A lysine at the start of a short helix, just past a leucine-proline loop, stood out in the site on this target, the type IV toxin-antitoxin system AbiEi family antitoxin domain-containing protein from Methylobacteriaceae. The binder was an 87-residue minibinder. All structures and binding effects described here were predicted by computation, and none was measured.

Target sequence: MKPLSHSVRAALRRKREGSVITAESLSKLGTRSAIDQTLSRLAAKGEIMRIARGAYVVPRKGEFGSFPPSAERVVRSMAKRMRKPIVPDGGVAANRFGLTTQQPIRRVYLTSGRSSSLALGSNPVELRHVPKWQTVLPGEPAGEAVRAMAYLGKEQAKEAASRLKERLEPSQWEKLNRIAPKLPKWVGSAIAEVELRG

Starting binder sequence: SDEVRAFFEKVRKEFKSEKAKELAEELAKMMEDEMLAYFARFIVVIQDDDNEEKQEAFDSYVENNRDEFTKEELKKIRELFKELVKQ

Predicted structure:
């Protein structure tokens, strides 16, 4: 009879760095209580890293030990498990489009799910709840444009849309226009106004 | 403007339900032209969605725009949306 820790380690060897591990994801290996205790012990030994209550990640292996995996990998793993998009904060997008000179210091991601904070390295990763419209088109420049507009706010919406038309590829600008009627009025109208001007 | 009103009238005439046509006419009288244009474009975008997709889009529309409409407008909008899902 093999110890539960052996079975858990075997399962974890198949996981890439940044994979999110919970007792539920390992439920085939034993009771919830036994798996919870095993995960806690493996975390105490540094074989996995606790990021929140009941949630752990597979660390990055280095020559001199285990290191926190990237926030991007952890967030991607969480998005798959939640079956909901998790996207970078609109301040990152606004900066990339040249709509602001501020560079974000905090690691913020947006989700339509509950807000939470992940202990990942020296600074936490914040998952911030936003309305579903802010999570559209994950991984696409048109979706990042929506997030940049949300970040900049109502008063800057018309100017932001004008600048985004200049900076987006035509196909992405067209995609943005197709979804604009489903966005809040202050966002969608700003996009539509710029499109009519040509 | 007259262009916005004409566009909305074209959209309204495509509704199958006479109650939906009446509700939409009442809404047009309540809304300013800019708001009516925005609302009309939304209706056009979702008209080919199935009923489940329409209901999700309707719920999101109300949530996303709660501060853009009066309470009376929102009440009428919800009534119209109920009629449009029946079609």
């Amino acid at each position: 009879m093999k110890p539960l820790s052996h079975s858990v380690r075997a399962a974890l060897r198949r996981k890439r760095e940044g994979s999110v591990i919970t007792a539920e994801s390992l439920s085939k290996l034993g009771t919830r209580s036994a798996i919870d205790q095993t995960l806690s012990r493996l975390a105490a030994k540094g074989e996995i890293m606790r990021i929140a209550r009941g949630a752990y990640v597979v660390p990055r292996k280095g020559e001199f030990g285990s290191f926190p995996p990237s926030a991007e990998r952890v967030v991607r793993s969480m998005a798959k498990r939640m079956r909901k998009p998790i996207v970078p904060d609109g301040g990152v997008a606004a900066n990339r489009f040249g709509l602001t000179t501020q560079q974000p210091i905090r690691r913020v991601y947006l989700t339509s799910g509950r807000s939470s904070s992940l202990a990942l390295g020296s600074n936490p990763v914040e998952l911030r709840h936003v309305p579903k419209w802010q999570t559209v088109l994950p991984g696409e420049p048109a979706g990042e444009a929506v997030r940049a507009m949300a970040y900049l706010g109502k008063e800057q919406a018309k100017e932001a849309a004008s600048r985004l038309k200049e900076r987006l590829e035509p196909s992405q600008w067209e995609k943005l226009n197709r979804i604009a009627p489903k966005l809040p009025k202050w966002v969608g109208s700003a996009i539509a106004e710029v499109e009519l001007r040509g | 403007s007259d262009e916005v009103r004409a566009f909305f009238e074209k959209v309204r005439k495509e509704f199958k339900s006479e109650k939906a046509k009446e509700l939409a006419e009442e809404l047009a009288k309540m809304m300013e032209d800019e708001m009516l244009a925005y609302f009309a474009r939304f209706i056009v975008v979702i008209q080919d969605d199935d009923n489940e997709e329409k209901q999700e889009a309707f719920d999101s529309y109300v949530e996303n725009n709660r501060d853009e409409f009066t309470k009376e407008e929102l009440k009428k909008i919800r009534e119209l949306f109920k009629e449009l899902v029946k079609q």

That lysine was the target's Lys185, which lay against binder residues Glu34, Met35 and Tyr38 from helix 3 and Asn65 and Glu68 from helix 4. Further along helix 3, Arg41, Phe42 and Val45 covered the target's Pro181, while Asn64 on helix 4 rested against its Trp133 and Pro184. Each variant was built on the best design so far, the current lead, and compared with it.

The short version for R41M was that predicted binding did not appreciably change. Binder Arg41 had rested on the target's Pro181, and methionine did the same. The contact probably relied on the nonpolar length of the side chain more than on its charge. The substitution was not kept.

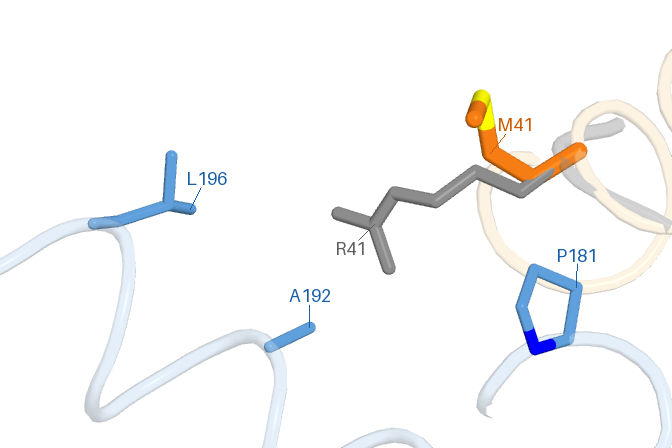
R41M near target Pro181, Ala192 and Leu196, with the old side chain in gray, the new one in orange and target residues in blue. Only one of the repeated predictions is pictured each time, with dashes for its possible hydrogen bonds; the text counts only contacts that most of the models share.

Our calculations indicated that E34D with R78K was neutral toward complex formation. The shorter Asp34 kept the salt bridge to target Lys185 but gave up the packing that glutamate had provided. Position 78, on binder helix 5, had no lasting contact with the target as either arginine or lysine. The starting design remained the current lead.

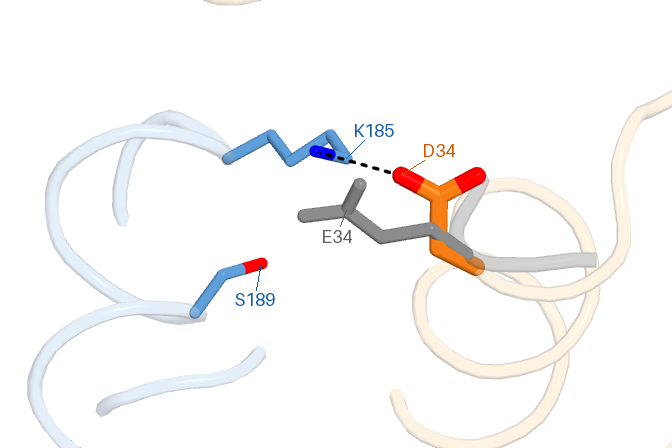
E34D beside target Lys185 and Ser189.

In comparison to the current lead, the binder carrying E34D alone showed about the same predicted affinity. Again the salt bridge to target Lys185 survived without the packing, suggesting that either acid could supply what mattered here. The lead stayed as it was.

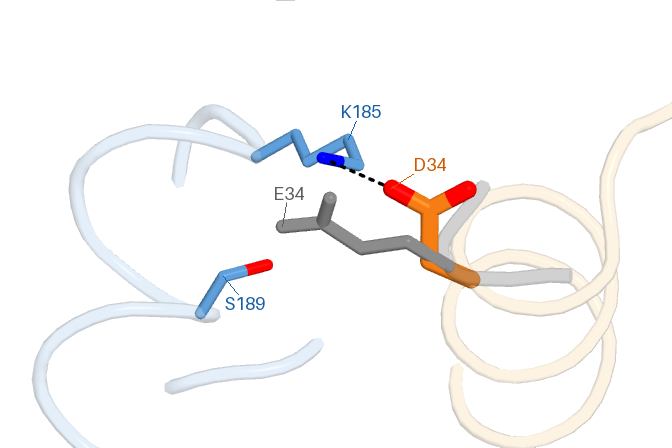
The single substitution E34D, with target Lys185 and Ser189.

With V45A and E68D together, the modelled interaction suffered badly. Ala45 still touched target Pro181 and Lys182, but Asp68 lost the glutamate's salt bridge to target Lys154 and only grazed Lys185. Binder Tyr38 also exchanged its hydrogen bond to the Lys185 backbone for one to the Ala180 backbone, and Asn64 gained one to Trp133. The shorter reach at position 68 was a plausible cause, although this pair could not establish that. Both were discarded.

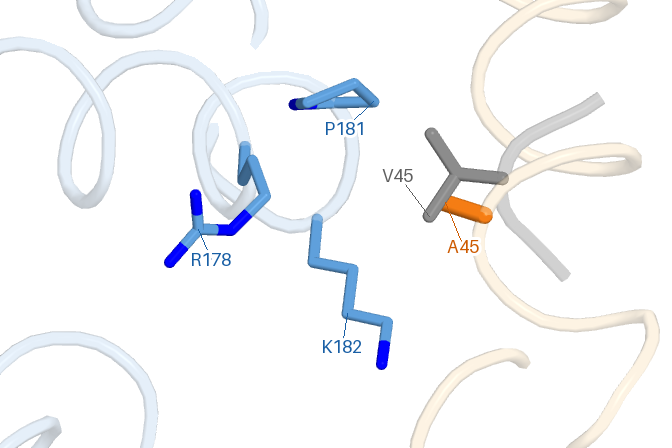
V45A against target Arg178, Pro181 and Lys182.

For E34D with Y38H, the short version was better predicted binding. His38 preserved the tyrosine's packing on target Pro181 and Lys185 and its hydrogen bond to the Leu183 backbone, though not the one to the Lys185 backbone. Asp34 both packed and paired with Lys185. Elsewhere, binder Asn65 settled against Pro184, and Glu68 formed a salt bridge with Lys185.

Since E34D alone had been neutral, the gain probably came from histidine, by itself or in concert with the aspartate. Its smaller ring may have let helix 4 sit more snugly against the target loop. This variant became the current lead.

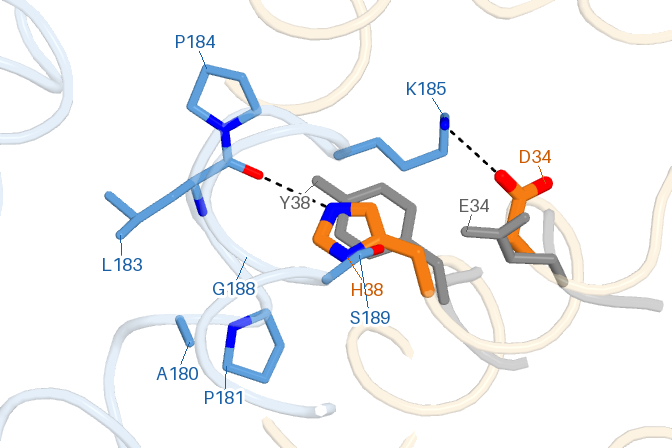
Y38H and E34D along the target stretch from Ala180 to Ser189, including Pro181, Leu183 and Lys185.

Calculations indicated that V45E with E68D strongly disfavored complex formation. No reliable binding arrangement emerged, so the new contacts could not be read. In the lead, Val45 lay on target Pro181 and Lys182, and Glu68 paired with Lys185. A charge against the proline or a shortened acid beside the lysine could each have been costly, and neither was kept.

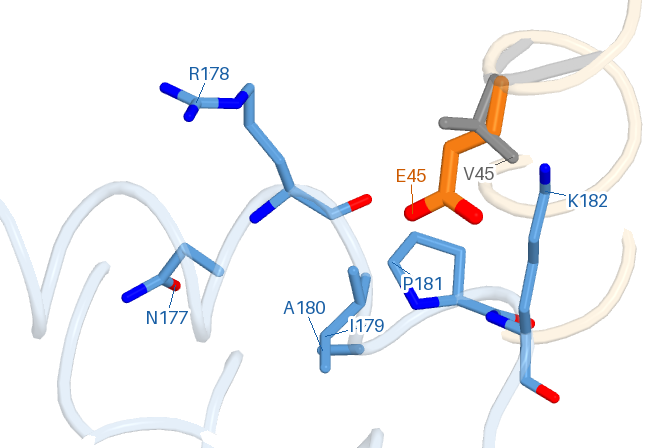
V45E near target Arg178, Pro181 and Lys182, with the variant overlaid on the earlier design's pose.

Relative to the current lead, the binder carrying M35L showed a gain in predicted affinity. Leucine packed against target Lys185 as methionine had, and binder Asn65 gained a hydrogen bond to the Leu183 backbone. A branched, less flexible side chain may have given the lysine's hydrocarbon stem a firmer surface to rest on. M35L joined E34D and Y38H in the new lead.

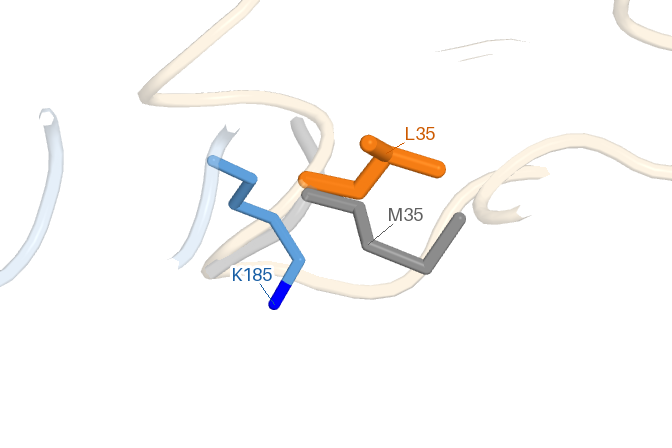
M35L next to target Lys185.

The computed interaction suffered greatly in the variant with S60D and N64D. Ser60 had made no persistent contact, whereas Asp60 formed a salt bridge with target Lys132. Asp64, however, retained only the contact with Trp133, losing the asparagine's packing on Pro184 and its hydrogen bond to the Lys182 backbone. Binder Arg41 also came away from Ala192, Phe42 from Pro181 and Asn65 from the Leu183 backbone. The added salt bridge evidently did not compensate, and the pair was dropped.

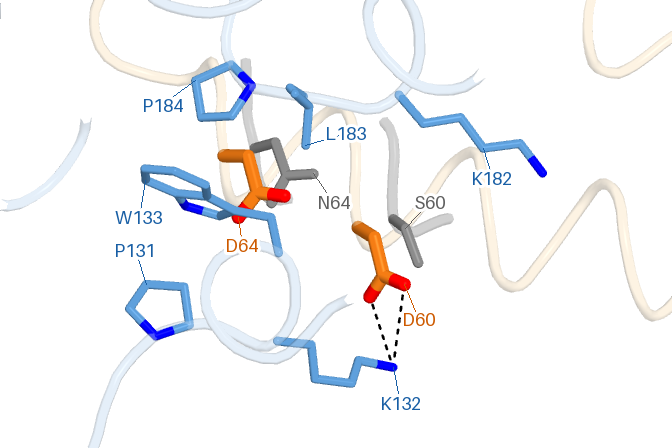
N64D and S60D facing target Lys132, Trp133, Lys182 and Pro184.

H38R with Y61I came down to much worse predicted binding, and the complex could not be modelled with confidence. His38 had fitted between target Pro181 and Lys185, while Tyr61 on helix 4 only brushed Pro181. Arginine would bring a long, positive side chain close to the lysine, and isoleucine might disturb the binder's own packing. Their effects could not be separated, and the lead was retained.

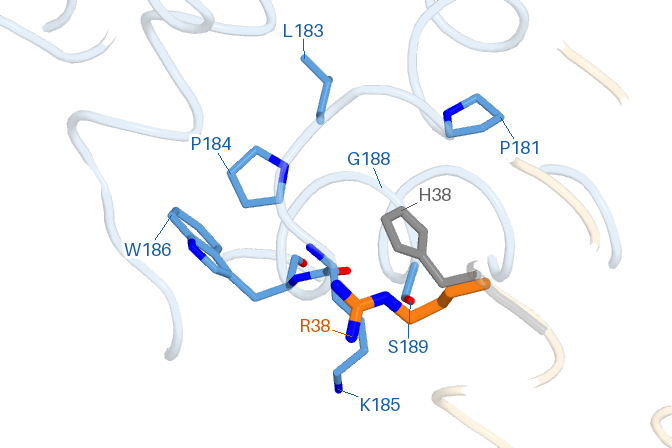
H38R near target Pro181, Leu183 and Lys185, with the variant superimposed on the earlier design's pose.

By our calculations, D67E was neutral toward complex formation. Neither acid at this position on binder helix 4 engaged the target consistently, so the extra length had no obvious use. It was not carried forward.

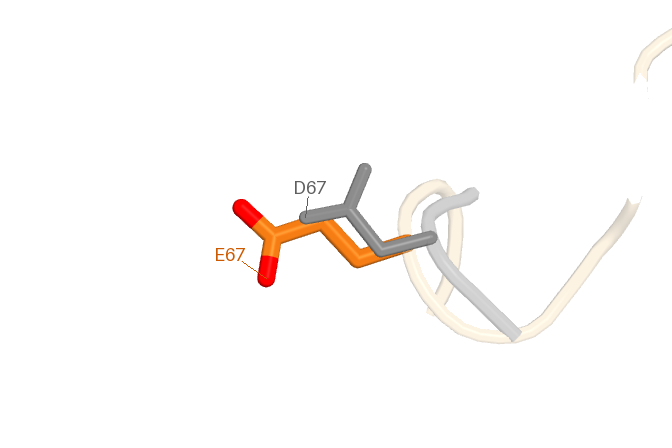
D67E, with no target residue close enough to be drawn.

Compared with the current lead, the binder carrying only N64D showed a large loss of predicted affinity. Asp64 again touched target Trp133 but lost Pro184 and the hydrogen bond to the Lys182 backbone, while the Arg41 contact with Ala192 and the Asn65 bond to Leu183 also disappeared. Asparagine's amide can donate a hydrogen bond to a backbone carbonyl, which a charged aspartate cannot, and this probably explained the loss. N64D was thus sufficient to account for the earlier setback alongside S60D. Asn64 stayed.

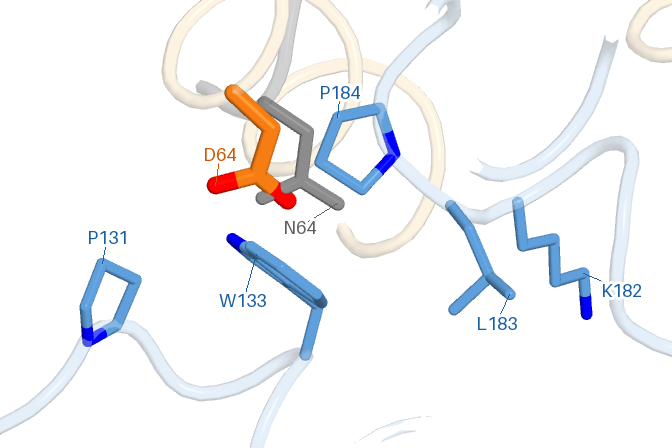
N64D among target Trp133, Lys182, Leu183 and Pro184.

The predicted interaction between the target and the D34Y variant suffered severely, leaving no dependable model of the complex. Binder Asp34 had formed a salt bridge with target Lys185, as glutamate had before it. Tyrosine removed that charge and added a bulky ring, either of which might have been responsible. The aspartate was kept.

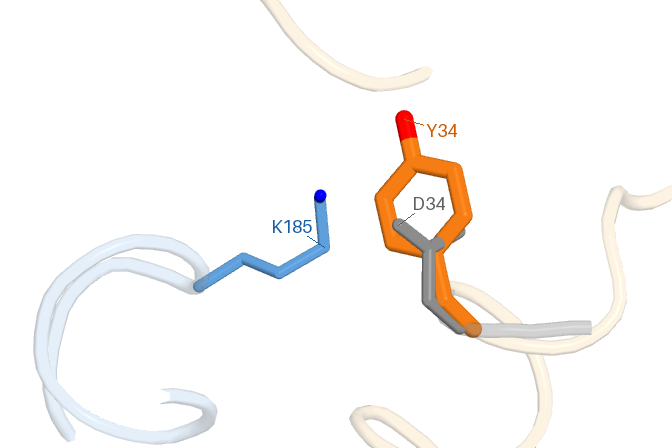
D34Y beside target Lys185, with the variant placed in the earlier design's pose.

In brief, R41P with F42K was predicted to give far weaker binding, with no trustworthy placement on the target. Binder Arg41 had covered target Pro181 and Ala192, and Phe42 had covered Pro181 and Lys182. Proline tends to break a helix, and lysine replaced an aromatic surface with a positive charge near Lys182. Either could have undone the interface, and both were rejected.

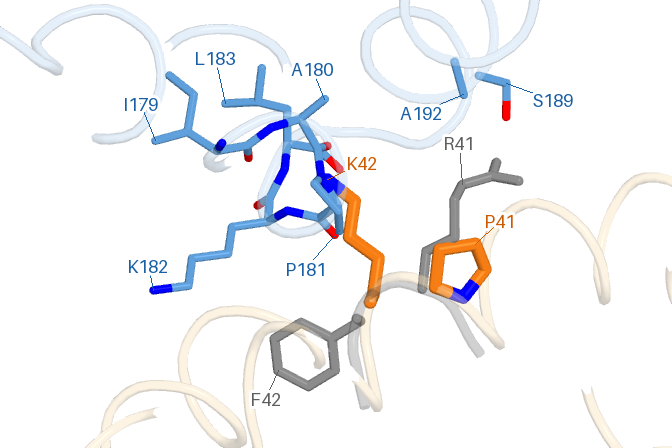
R41P and F42K near target Pro181, Lys182 and Ala192, with the variant laid over the earlier design's pose.

The calculations indicated that V45P with N64H heavily disfavored complex formation, and they gave no credible bound structure. Proline may have distorted binder helix 3 where valine met target Pro181 and Lys182. Histidine may have been unable to reproduce the fit of Asn64 against Trp133, Pro184 and the Lys182 backbone. The lead was unchanged.

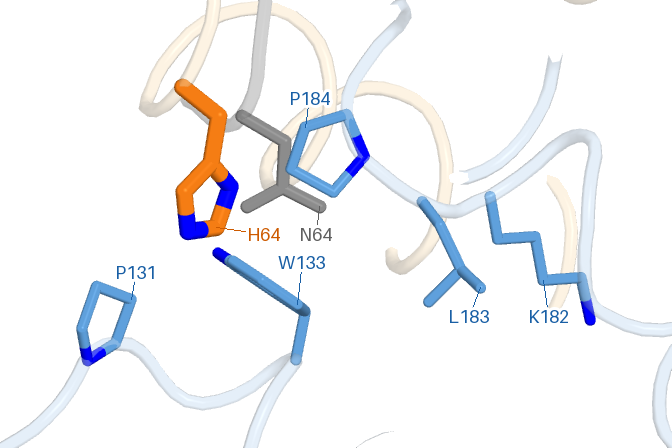
N64H near target Trp133, Lys182 and Pro184.

Against the current lead, the binder carrying H38W and V45E showed a steep loss of predicted affinity. Its contacts were too uncertain to interpret. Tryptophan might have been too large for the histidine's place between target Pro181 and Lys185, but V45E had already appeared in another poor variant, so the ring could not be singled out. Neither was adopted.

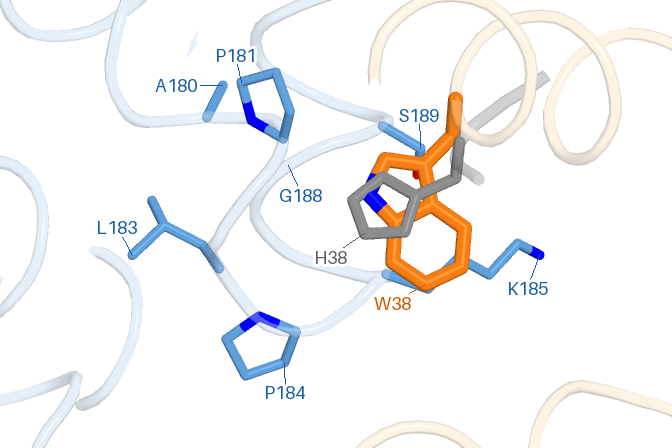
H38W by target Pro181, Leu183, Lys185 and Gly188.

The modelled interaction was essentially unaffected by V45A alone. Alanine stayed against target Pro181 and lost the valine's contact with Lys182, which therefore seemed dispensable. This pointed to E68D, or the combination, as the source of the earlier loss with V45A and E68D, although that pair had been tested on the starting design. Val45 was retained.

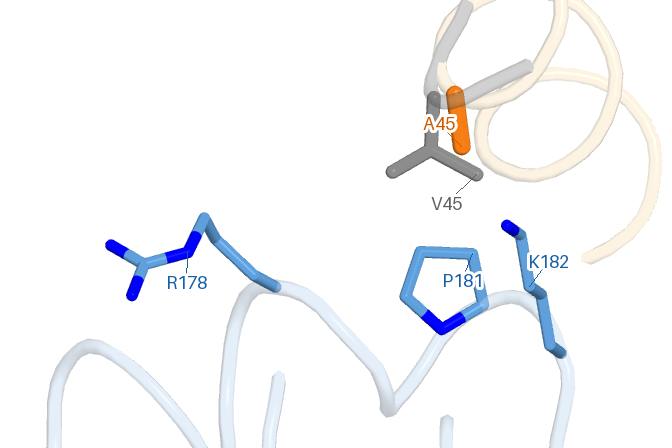
The single substitution V45A, with target Arg178, Pro181 and Lys182.

The short version for H38D was that binding was expected to be much worse. Asp38 still touched target Lys185 but lost the histidine's packing on Pro181 and its hydrogen bond to the Leu183 backbone. Binder Phe42 also left Pro181, and Asn64 and Asn65 lost their bonds to the Lys182 and Leu183 backbones, despite a new salt bridge from Glu56 to Lys132. Position 38 apparently needed a ring able to donate a hydrogen bond, as both tyrosine and histidine could, more than a charge complementary to the lysine. His38 was kept.

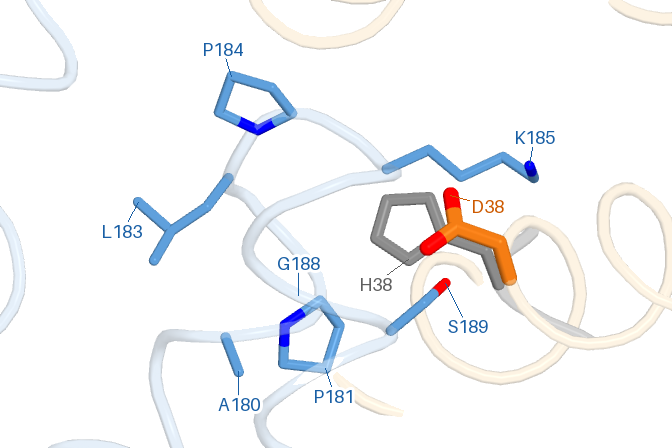
H38D alongside target Pro181, Leu183, Pro184 and Lys185.

The best design overall carried E34D, M35L and Y38H. It was predicted to bind better than the starting design, and its interface was modelled with confidence.

Final binder sequence: SDEVRAFFEKVRKEFKSEKAKELAEELAKMMEDDLLAHFARFIVVIQDDDNEEKQEAFDSYVENNRDEFTKEELKKIRELFKELVKQ

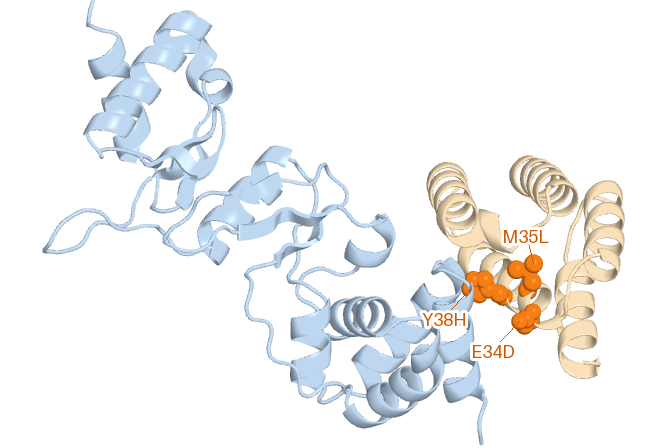
The whole final complex, with the target in pale blue, the binder in pale orange and side chains that differ from the start as orange spheres.

For this target, the predictions favored a binder that surrounded Lys185 and hydrogen bonded to the backbone leading up to it. Around the lysine, that meant an acid at binder position 34, leucine in preference to methionine at 35 and probably the full reach of glutamate at 68. Position 38 did best with histidine, which spanned Pro181 and Lys185 while bonding to the Leu183 backbone. Asn64 supplied a neutral amide for the Lys182 backbone, and Asn65, never itself varied, bonded to the Leu183 and Lys185 backbones. Positions 41, 42 and 45 provided nonpolar cover for Pro181, with methionine tolerated at 41 and alanine at 45.

The predictions argued most clearly against aspartate at 38 or 64 and tyrosine at 34, each damaging on its own. Prolines in helix 3, charged replacements at 42 or 45, arginine or tryptophan at 38, histidine at 64 and aspartate at 68 were also suspect, but were tested only in pairs. Although the site was rich in lysines, added acids were not favored where they displaced close packing or a hydrogen bond to the target's backbone.